# Exploring an antibody interface with PptA

Our target was the phenylpyruvate tautomerase PptA from Actinomycetes: MPQLLIEAPAGIGEGAKQQMMKRITEAVDAAFSQPDVRIWLREYQPGNVAQDGRIGAEPVRPLCFLEVPELSDLDAKREMVGVIHAAIAEAYEGLANTDETLILMNHYPLENAGWAGRLMAE

We started from this antibody Fv, each chain numbered sequentially: VH: QVQLQQSGSELVRPGASVKLSCKASGYTSAVVLDHWVKQRPGQGLEWIGTIYDFYGNVYYDEKFKNKATLTVDTSSSTAFMQLSSLTSEDSAVYFCTRLEFGDDVTRVTSYWGQGTLVTVSA VL: QAVVTQESALTTSPGETVTLTCRSSTGADIGGYIPNWVQEKPDHFFTGLIGDVSYRNPGVPARFSGSLIGHKAALTITGAQTEDESVYFCALTHNLVAVFGGGTKLTVL

In silico complex, binder last:
């Protein structure tokens, strides 16, 4: 079950959030061929984010954590990362420093994932 | 609640410049987009440009990129628009209007100033 | 570049429900935009009504509601009152770009 945590500034509307998360969901579905993609969007006031110890020196750089099963296909990763980057850029261009979006992919083995009260390895 | 107070009417000669102000009073968030809008008699609203107050970055409509300059002084909560090389076509009422993004994901509040009449007369 | 299209005029009666619409002139999906509704009263007095889709500004009467219907933003006045006779503008905002509609004159007879 792919999970995404998106850390971004406030400043986009309801429709932009829906379009961004829909596009990201489709990209993750294409890469993992698994249903049940979950996205958490956390919005920040710019005064709560620092870059190199400075607040407000530049627009917020978005951060995206992917908590996902193993995916060894580098081309699939490359394509998924490209679509996620583009979706965030379209949603936040001019409001965030989207050229510097960081996407971190953390892989979990099934014995380290609990769902519905059981380990997914069971 | 935010109130936007604009500067008083301007009567100016062709070729001059004018600087209009828009002061916000009341509590404001850090995520604020200030739009400037032109309204000529018998015509609708014409978007000039938008400033993201926290960072000071600006986006202009193509027609106004060589006419208007938007700035903000965050210490006084005041946005400014300078109009240069004035002609009779610049005679209008100019509004500042604000989209303010609250801590709630869905809260976008719209505020309007009272308008500033600019008359360009030979 | 997109033009925002609104009805030029609508007539309603006190107590009736009326819906104003706002769309891109190309018919494109506006789901990525912030549809903002504003009321202009006489002497250039503008009041924000809806900040995004359905979020009513504080102090705006509950008879005003916003929604999306197909590729359109809609402002609905449920139980119109004579004081609602005004010009209503929508704006579509994407990031730092805003485009205003031509406004709808609402007459309440």
């Amino acid at each position: 079950m792919p999970q995404l945590l998106i850390e971004a500034p406030a400043g986009i509307g309801e429709g932009a959030k829906q379009q961004m998360m829909k596009r990201i969901t489709e990209a993750v579905d294409a890469a993992f061929s698994q249903p049940d993609v979950r996205i958490w969007l956390r919005e920040y006031q710019p005064g709560n984010v620092a870059q190199d110890g400075r607040i407000g020196a530049e627009p917020v750089r978005p951060l995206c954590f992917l908590e996902v099963p193993e995916l060894s296909d580098l081309d699939a990763k490359r394509e998924m990362v490209g679509v996620i980057h583009a979706a965030i850029a379209e949603a936040y261009e001019g409001l965030a420093n989207t050229d510097e979006t960081l996407i971190l992919m953390n892989h979990y083995p099934l014995e380290n994932a609990g769902w519905a009260g059981r380990l997914m390895a069971e | 609640q935010v109130q936007l107070q604009q500067s008083g009417s301007e009567l100016v000669r062709p070729g001059a410049s004018v600087k209009l102000s828009c002061k916000a009073s009341g509590y404001t968030s850090a995520v604020v987009l200030d739009h400037w809008v032109k309204q000529r008699p018998g015509q609708g609203l014409e978007w000039i440009g938008t400033i993201y107050d926290f960072y000071g970055n600006v986006y202009y409509d193509e027609k106004f990129k060589n006419k208007a300059t938007l700035t903000v002084d965050t210490s006084s909560s005041t946005a400014f628009m300078q109009l240069s090389s004035l002609t009779s076509e610049d005679s209008a009422v100019y509004f500042c209007t604000r989209l303010e993004f609250g801590d709630d994901v869905t809260r976008v509040t719209s505020y309007w100033g009272q308008g500033t009449l600019v008359t360009v007369s030979a | 570049q997109a033009v925002v299209t609104q009805e030029s005029a609508l007539t309603t009666s006190p107590g009736e429900t009326v819906t104003l619409t706002c769309r891109s002139s190309t018919g494109a999906d506006i789901g990525g935009y912030i549809p903002n509704w504003v009321q202009e009263k006489p002497d250039h007095f503008f009041t924000g009504l809806i900040g995004d889709v359905s979020y009513r500004n504080p102090g705006v009467p509950a008879r005003f509601s916003g929604s999306l219907i197909g590729h359109k933003a809609a402002l609905t006045i449920t139980g119109a009152q004579t004081e609602d006779e005004s010009v209503y503008f929508c704006a579509l905002t994407h990031n730092l770009v805003a485009v205003f509609g031509g406004g709808t004159k609402l007459t309440v007879l």

Every structure and verdict here came from prediction, and no affinity was measured.

## The VH loops and their VL neighbors

The first candidate was VH Phe101Asp/Val105Tyr. In the parent, Phe101 lay against target Gly11 and Ile12, and Val105 hydrogen-bonded through its backbone to target Lys17. Predicted binding was far weaker. No reliable pose emerged, perhaps because aspartate could not replace a ring on that nonpolar patch.

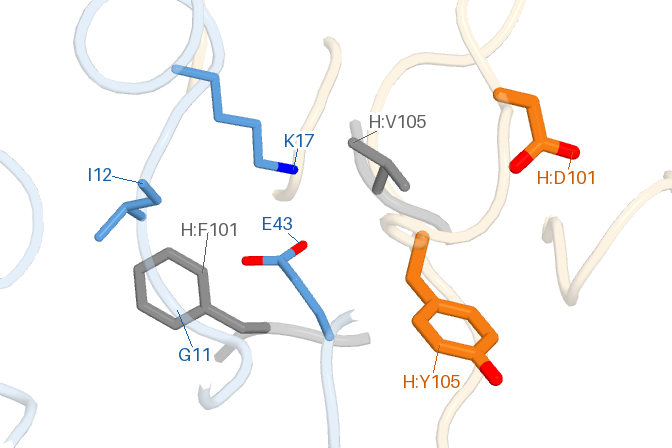
VH Phe101Asp/Val105Tyr near target Gly11, Ile12 and Lys17, with old side chains gray, new ones orange and target residues blue. In every panel, a dashed line is a polar contact in that particular model; the description keeps to bonds found in a majority of the models.

Next came VH Phe54Glu/VL Ile34Tyr. The phenylalanine had covered target Pro46, Gly47 and Gly56, while the isoleucine met target Gly13. The pair was computed to be very unfavorable, and the complex was uncertain. Proline and glycine offer no charged partner for a glutamate, though the bulkier tyrosine may also have hurt.

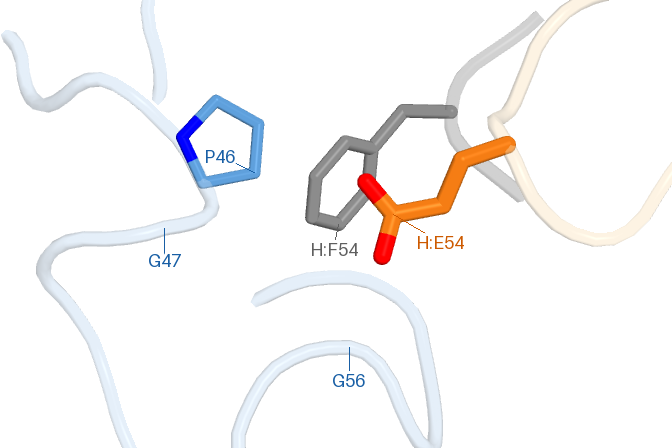
VH Phe54Glu, overlaid on the parent's pose, by target Pro46, Gly47 and Gly56.

VH Tyr55Asp/Asn57Ile changed two CDR-H2 residues. Tyr55 had spanned target Pro46, Gly56, Glu58 and Pro59 and hydrogen-bonded to the backbone of Val60; Asn57 bonded to the backbone of target Gly94. This candidate was far inferior by the score and could not be placed reliably. It probably sacrificed both broad packing and hydrogen bonds.

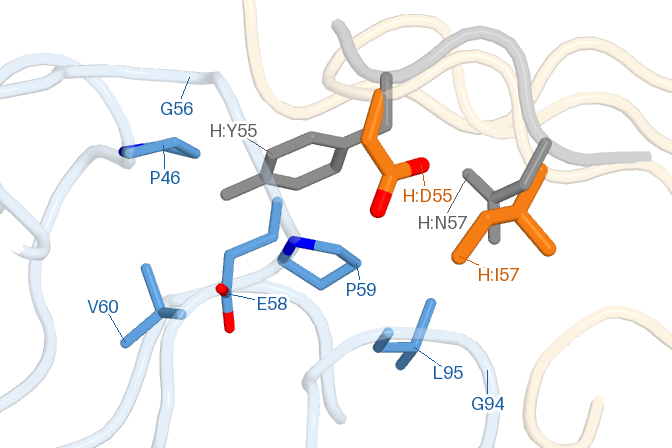
VH Tyr55Asp/Asn57Ile on the parent's pose, with target Pro59, Val60 and Gly94.

In VH Val31Ile/VL Leu96Ser, the original valine had rested on target Ala10 and Pro46, and the leucine on target Gly94 and Leu95. Predicted binding weakened sharply, leaving no trustworthy structure. Crowding at the first site or lost nonpolar contact at the second could explain that.

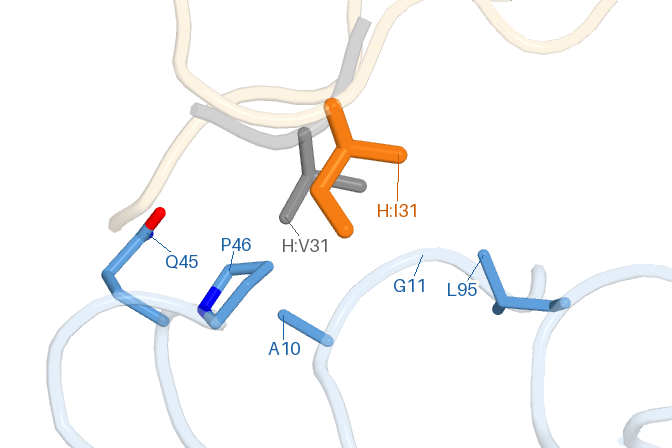
VH Val31Ile beside target Ala10 and Pro46.

## The VL side, around target Glu14, Gln19 and Leu95

That brought us to VL Asp52Gln/Leu96Gln. Asp52 had hydrogen-bonded to the backbone of target Glu14, close to its like charge, and Leu96 sat on target Gly94 and Leu95. The result was computed to be strongly unfavorable, with no dependable pose. Any relief from charge repulsion was apparently outweighed.

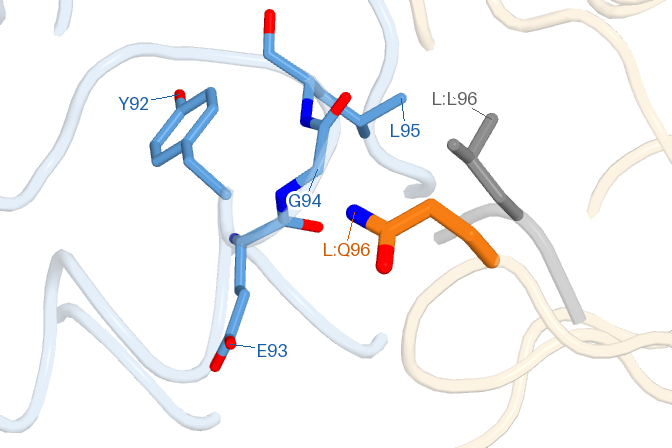
VL Leu96Gln on the parent's pose, alongside target Tyr92 through Leu95.

VL Gly31Lys/Leu96Asn replaced the same leucine, plus a glycine that grazed target Gly15, Ala16 and Gln19. By the score it was much inferior. Its placement was unresolved, and a polar group facing target Leu95 was a plausible cause.

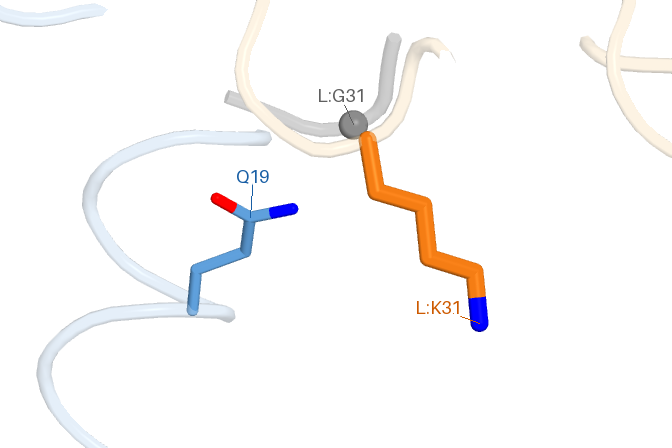
VL Gly31Lys, superimposed on the parent's pose, near target Gln19.

VL Gly31Glu/Leu96Met altered those same two contacts. Predicted binding was essentially unchanged, so the parent stayed. Methionine kept the contacts with target Gly94 and Leu95, and glutamate leaned on target Gln19, although the VL Gly32 backbone lost its hydrogen bond to that residue. Methionine presumably supplied the nonpolar surface that serine, glutamine and asparagine lacked.

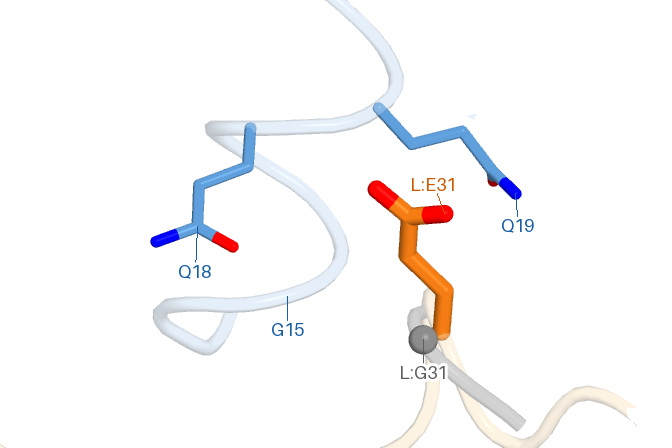
VL Gly31Glu with target Gly15, Gln18 and Gln19.

## Around target Pro46, and the VL rim

With VH Tyr55Glu/VL Val53Asn, we returned to the tyrosine lying across target Pro46 and Pro59; the valine had only brushed target Glu14. Predicted binding was much weaker, and no clear pose formed. Like aspartate earlier, glutamate may have been repelled by target Glu58.

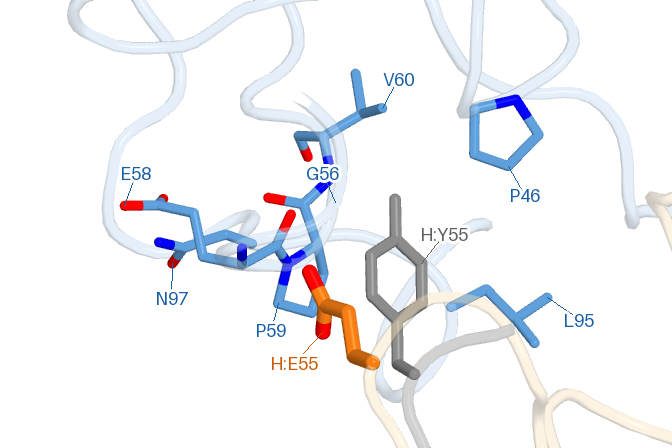
VH Tyr55Glu on the parent's pose, amid target Pro46, Glu58 and Pro59.

VH Tyr55Lys/VL Asp29Thr put the opposite charge at that site and replaced an aspartate at the fringe of target Gln19. It was computed to be highly unfavorable, without a credible pose. Since candidates with either charge fared badly, loss of the ring seemed a better explanation than repulsion alone.

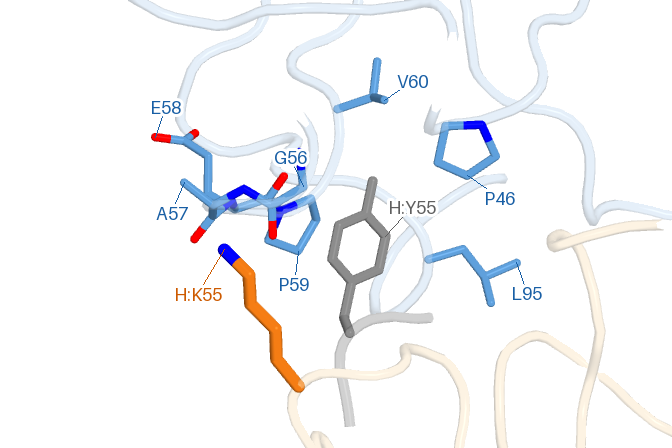
VH Tyr55Lys on the parent's pose, near target Pro46 and Gly56 through Val60.

Then came VH Val31Leu/VL Leu96Arg, at the valine touching target Ala10 and Pro46 and the leucine touching target Gly94 and Leu95. The pair scored as far inferior, and its geometry was uncertain. Again, a larger residue at VH 31 had arrived with a polar one at VL 96, so either could have been responsible.

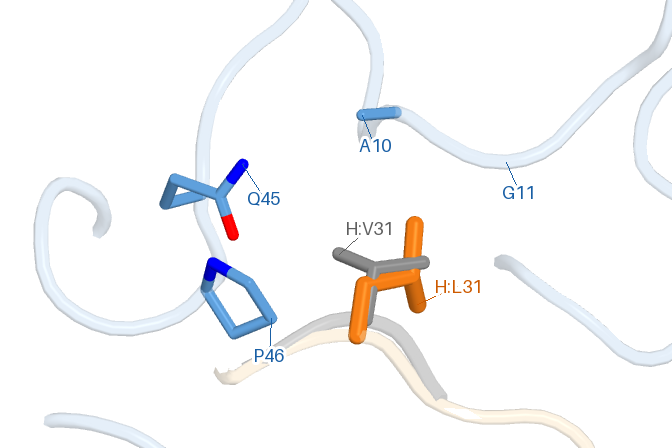
VH Val31Leu among target Ala10, Gly11, Gln45 and Pro46.

In VH Ala30Gln/Asn57Asp, the alanine had contacted target Pro46 and bonded through its backbone to target Gln45, while the asparagine bonded to target Gly94. Predicted binding became far weaker, with no settled pose. Aspartate, like isoleucine before it, lacks asparagine's side-chain hydrogen-bond donor, which may have mattered.

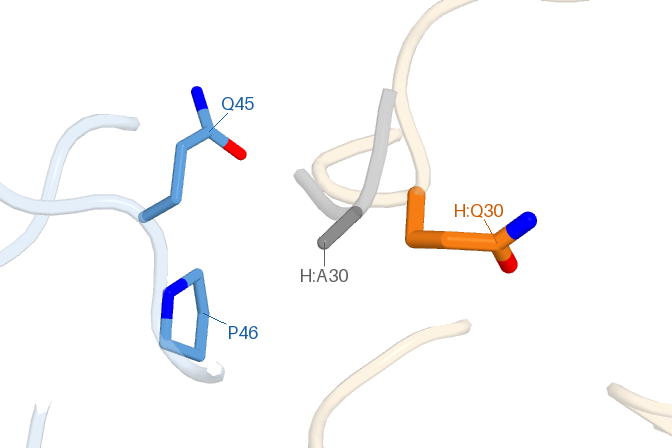
VH Ala30Gln, laid over the parent's pose, beside target Gln45 and Pro46.

VH Phe54Tyr/VL Val53Ile changed the ring over target Pro46, Gly47 and Gly56, and the valine skimming target Glu14. Predicted binding was stronger, and this candidate became the parent. Tyrosine retained the Pro46 and Gly56 contacts, and isoleucine now pressed against Glu14, although VH Tyr55 lost its bond to target Val60. Keeping a ring while adding nonpolar reach probably helped, but neither substitution was tested alone.

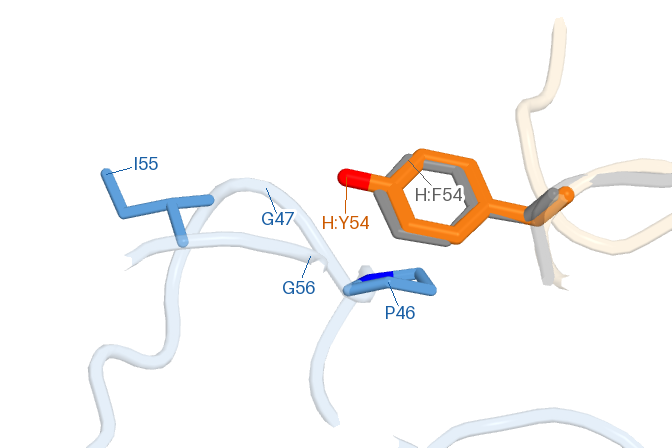
VH Phe54Tyr against target Pro46, Gly47, Ile55 and Gly56.

## The VH face over target Leu95, and its surroundings

On that parent, VH Tyr52Arg/VL Gly31Arg replaced a tyrosine resting on target Leu95 and the glycine near target Gln19. The combination was computed to be very unfavorable and gave no reliable complex. Arginine was probably a poor partner for leucine, though positive charge at VL 31 had now accompanied two large losses.

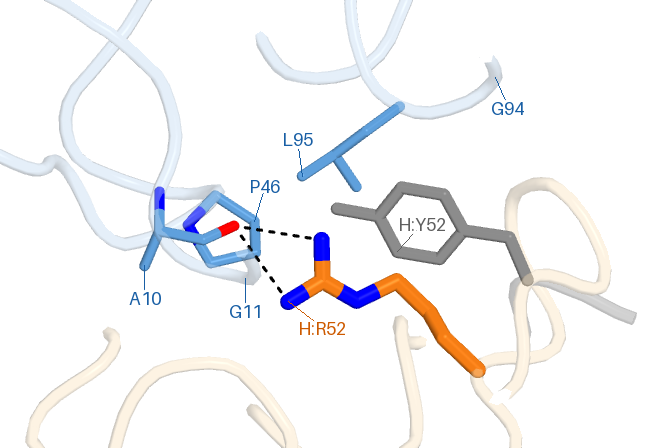
VH Tyr52Arg near target Ala10, Gly94 and Leu95.

Next was VH Tyr55Ile/VL Asp29Tyr. The parent's tyrosine still spanned target Pro46, Gly56, Glu58 and Pro59, and its aspartate hardly reached target Gln19. The candidate was greatly inferior by the score. Isoleucine held on to Pro59 alone, and the new VL tyrosine remained marginal. VH Tyr52 gained a hydrogen bond to the backbone of target Ala10, but that did not compensate. Hydrophobicity at VH 55 seemed insufficient without a ring's breadth.

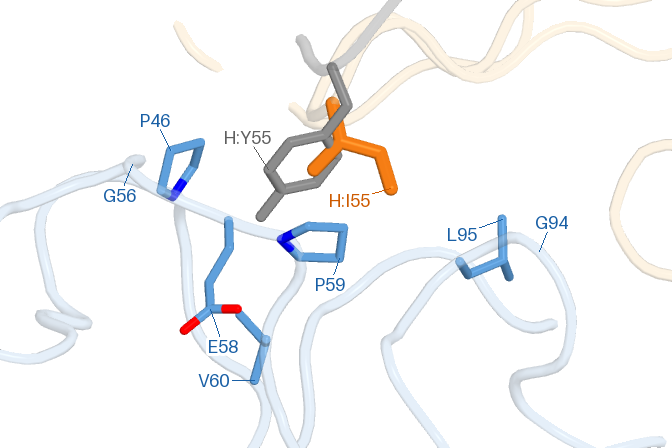
VH Tyr55Ile with target Pro46, Gly56, Glu58 and Pro59.

VH Leu33Phe/Thr106Ser involved two glancing contacts, the leucine's with target Leu95 and the threonine's with target Lys17. The pair was computed to be favorable, and both were carried into the new parent. Phenylalanine settled against target Gly11 and Leu95, whereas serine stayed peripheral. Filling spare room with the ring was the likelier explanation, though its effect was not isolated.

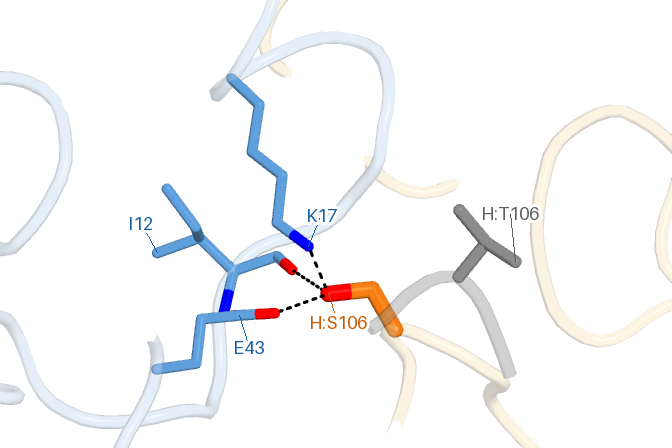
VH Thr106Ser near target Ile12, Lys17 and Glu43.

VH Tyr52Gly/VL Asp29Gly changed the tyrosine on target Leu95 and an aspartate that, in this parent, hydrogen-bonded to target Gln19. Predicted binding was far weaker, and the pose was indeterminate. The glycines presumably gave up both contacts and may have loosened the loops.

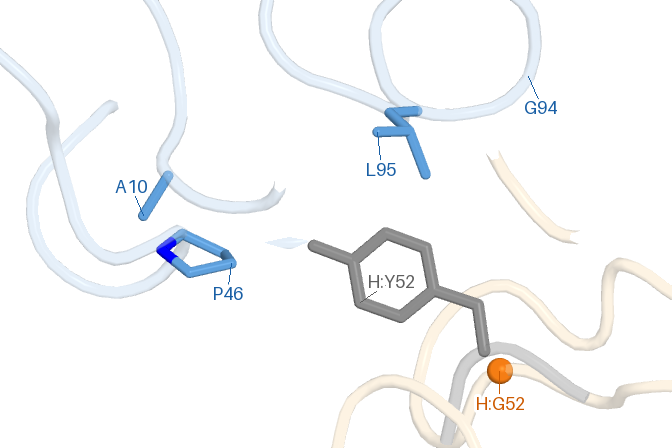
VH Tyr52Gly on the parent's pose, by target Ala10, Pro46 and Leu95.

In VH Val31Ser/Phe33Trp, the valine had bridged target Ala10 and Pro46, and the phenylalanine target Gly11 and Leu95. The score rated it far inferior. Serine made backbone and side-chain hydrogen bonds to target Gln45 but lost the valine's packing, and tryptophan kept only the Leu95 contact. The new polar bonds apparently could not repay the lost fit.

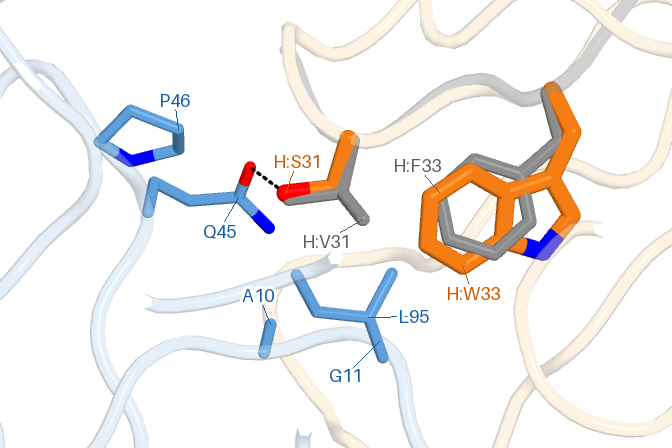
VH Val31Ser/Phe33Trp with target Ala10, Gly11, Gln45, Pro46 and Leu95.

## The whole interface

The best design overall combined VH Leu33Phe/Phe54Tyr/Thr106Ser with VL Val53Ile. Its predicted binding was far stronger than the starting antibody's, and its interface was modelled with moderate confidence.

This was its sequence: VH: QVQLQQSGSELVRPGASVKLSCKASGYTSAVVFDHWVKQRPGQGLEWIGTIYDYYGNVYYDEKFKNKATLTVDTSSSTAFMQLSSLTSEDSAVYFCTRLEFGDDVSRVTSYWGQGTLVTVSA VL: QAVVTQESALTTSPGETVTLTCRSSTGADIGGYIPNWVQEKPDHFFTGLIGDISYRNPGVPARFSGSLIGHKAALTITGAQTEDESVYFCALTHNLVAVFGGGTKLTVL

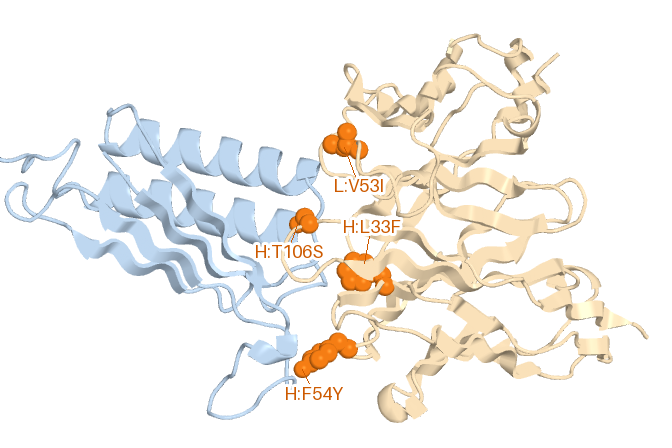
The final complex, with the target pale blue, the binder pale orange and side chains that differ from the start as orange spheres.

So what did this target want? Substitutions always came in pairs, so lessons about single positions remained inferences. The predictions favored aromatic rings against the target's loops: VH Tyr54 and Tyr55 over target Pro46 and Gly56, VH Phe33 and Tyr52 at target Leu95, and VH Phe101 on target Gly11 and Ile12. Around them, they favored nonpolar side chains of suitable size: valine at VH 31, isoleucine at VL 34 and 53, and leucine or methionine at VL 96.

Hydrogen bonds completed the modelled interface, linking VH Ser29 and Asn57 to target Gln45 and Gly94, VL Asp29 and Asp52 to target Gln19 and Glu14, and VL Asn95 to the backbone of target Ala91 and Glu93.

The predictions argued against trading the rings for charged or smaller residues, making VL 96 polar, or assuming that more bulk or an extra hydrogen bond would pay. They favored keeping the established packing and modestly enlarging nonpolar residues that only just reached the target.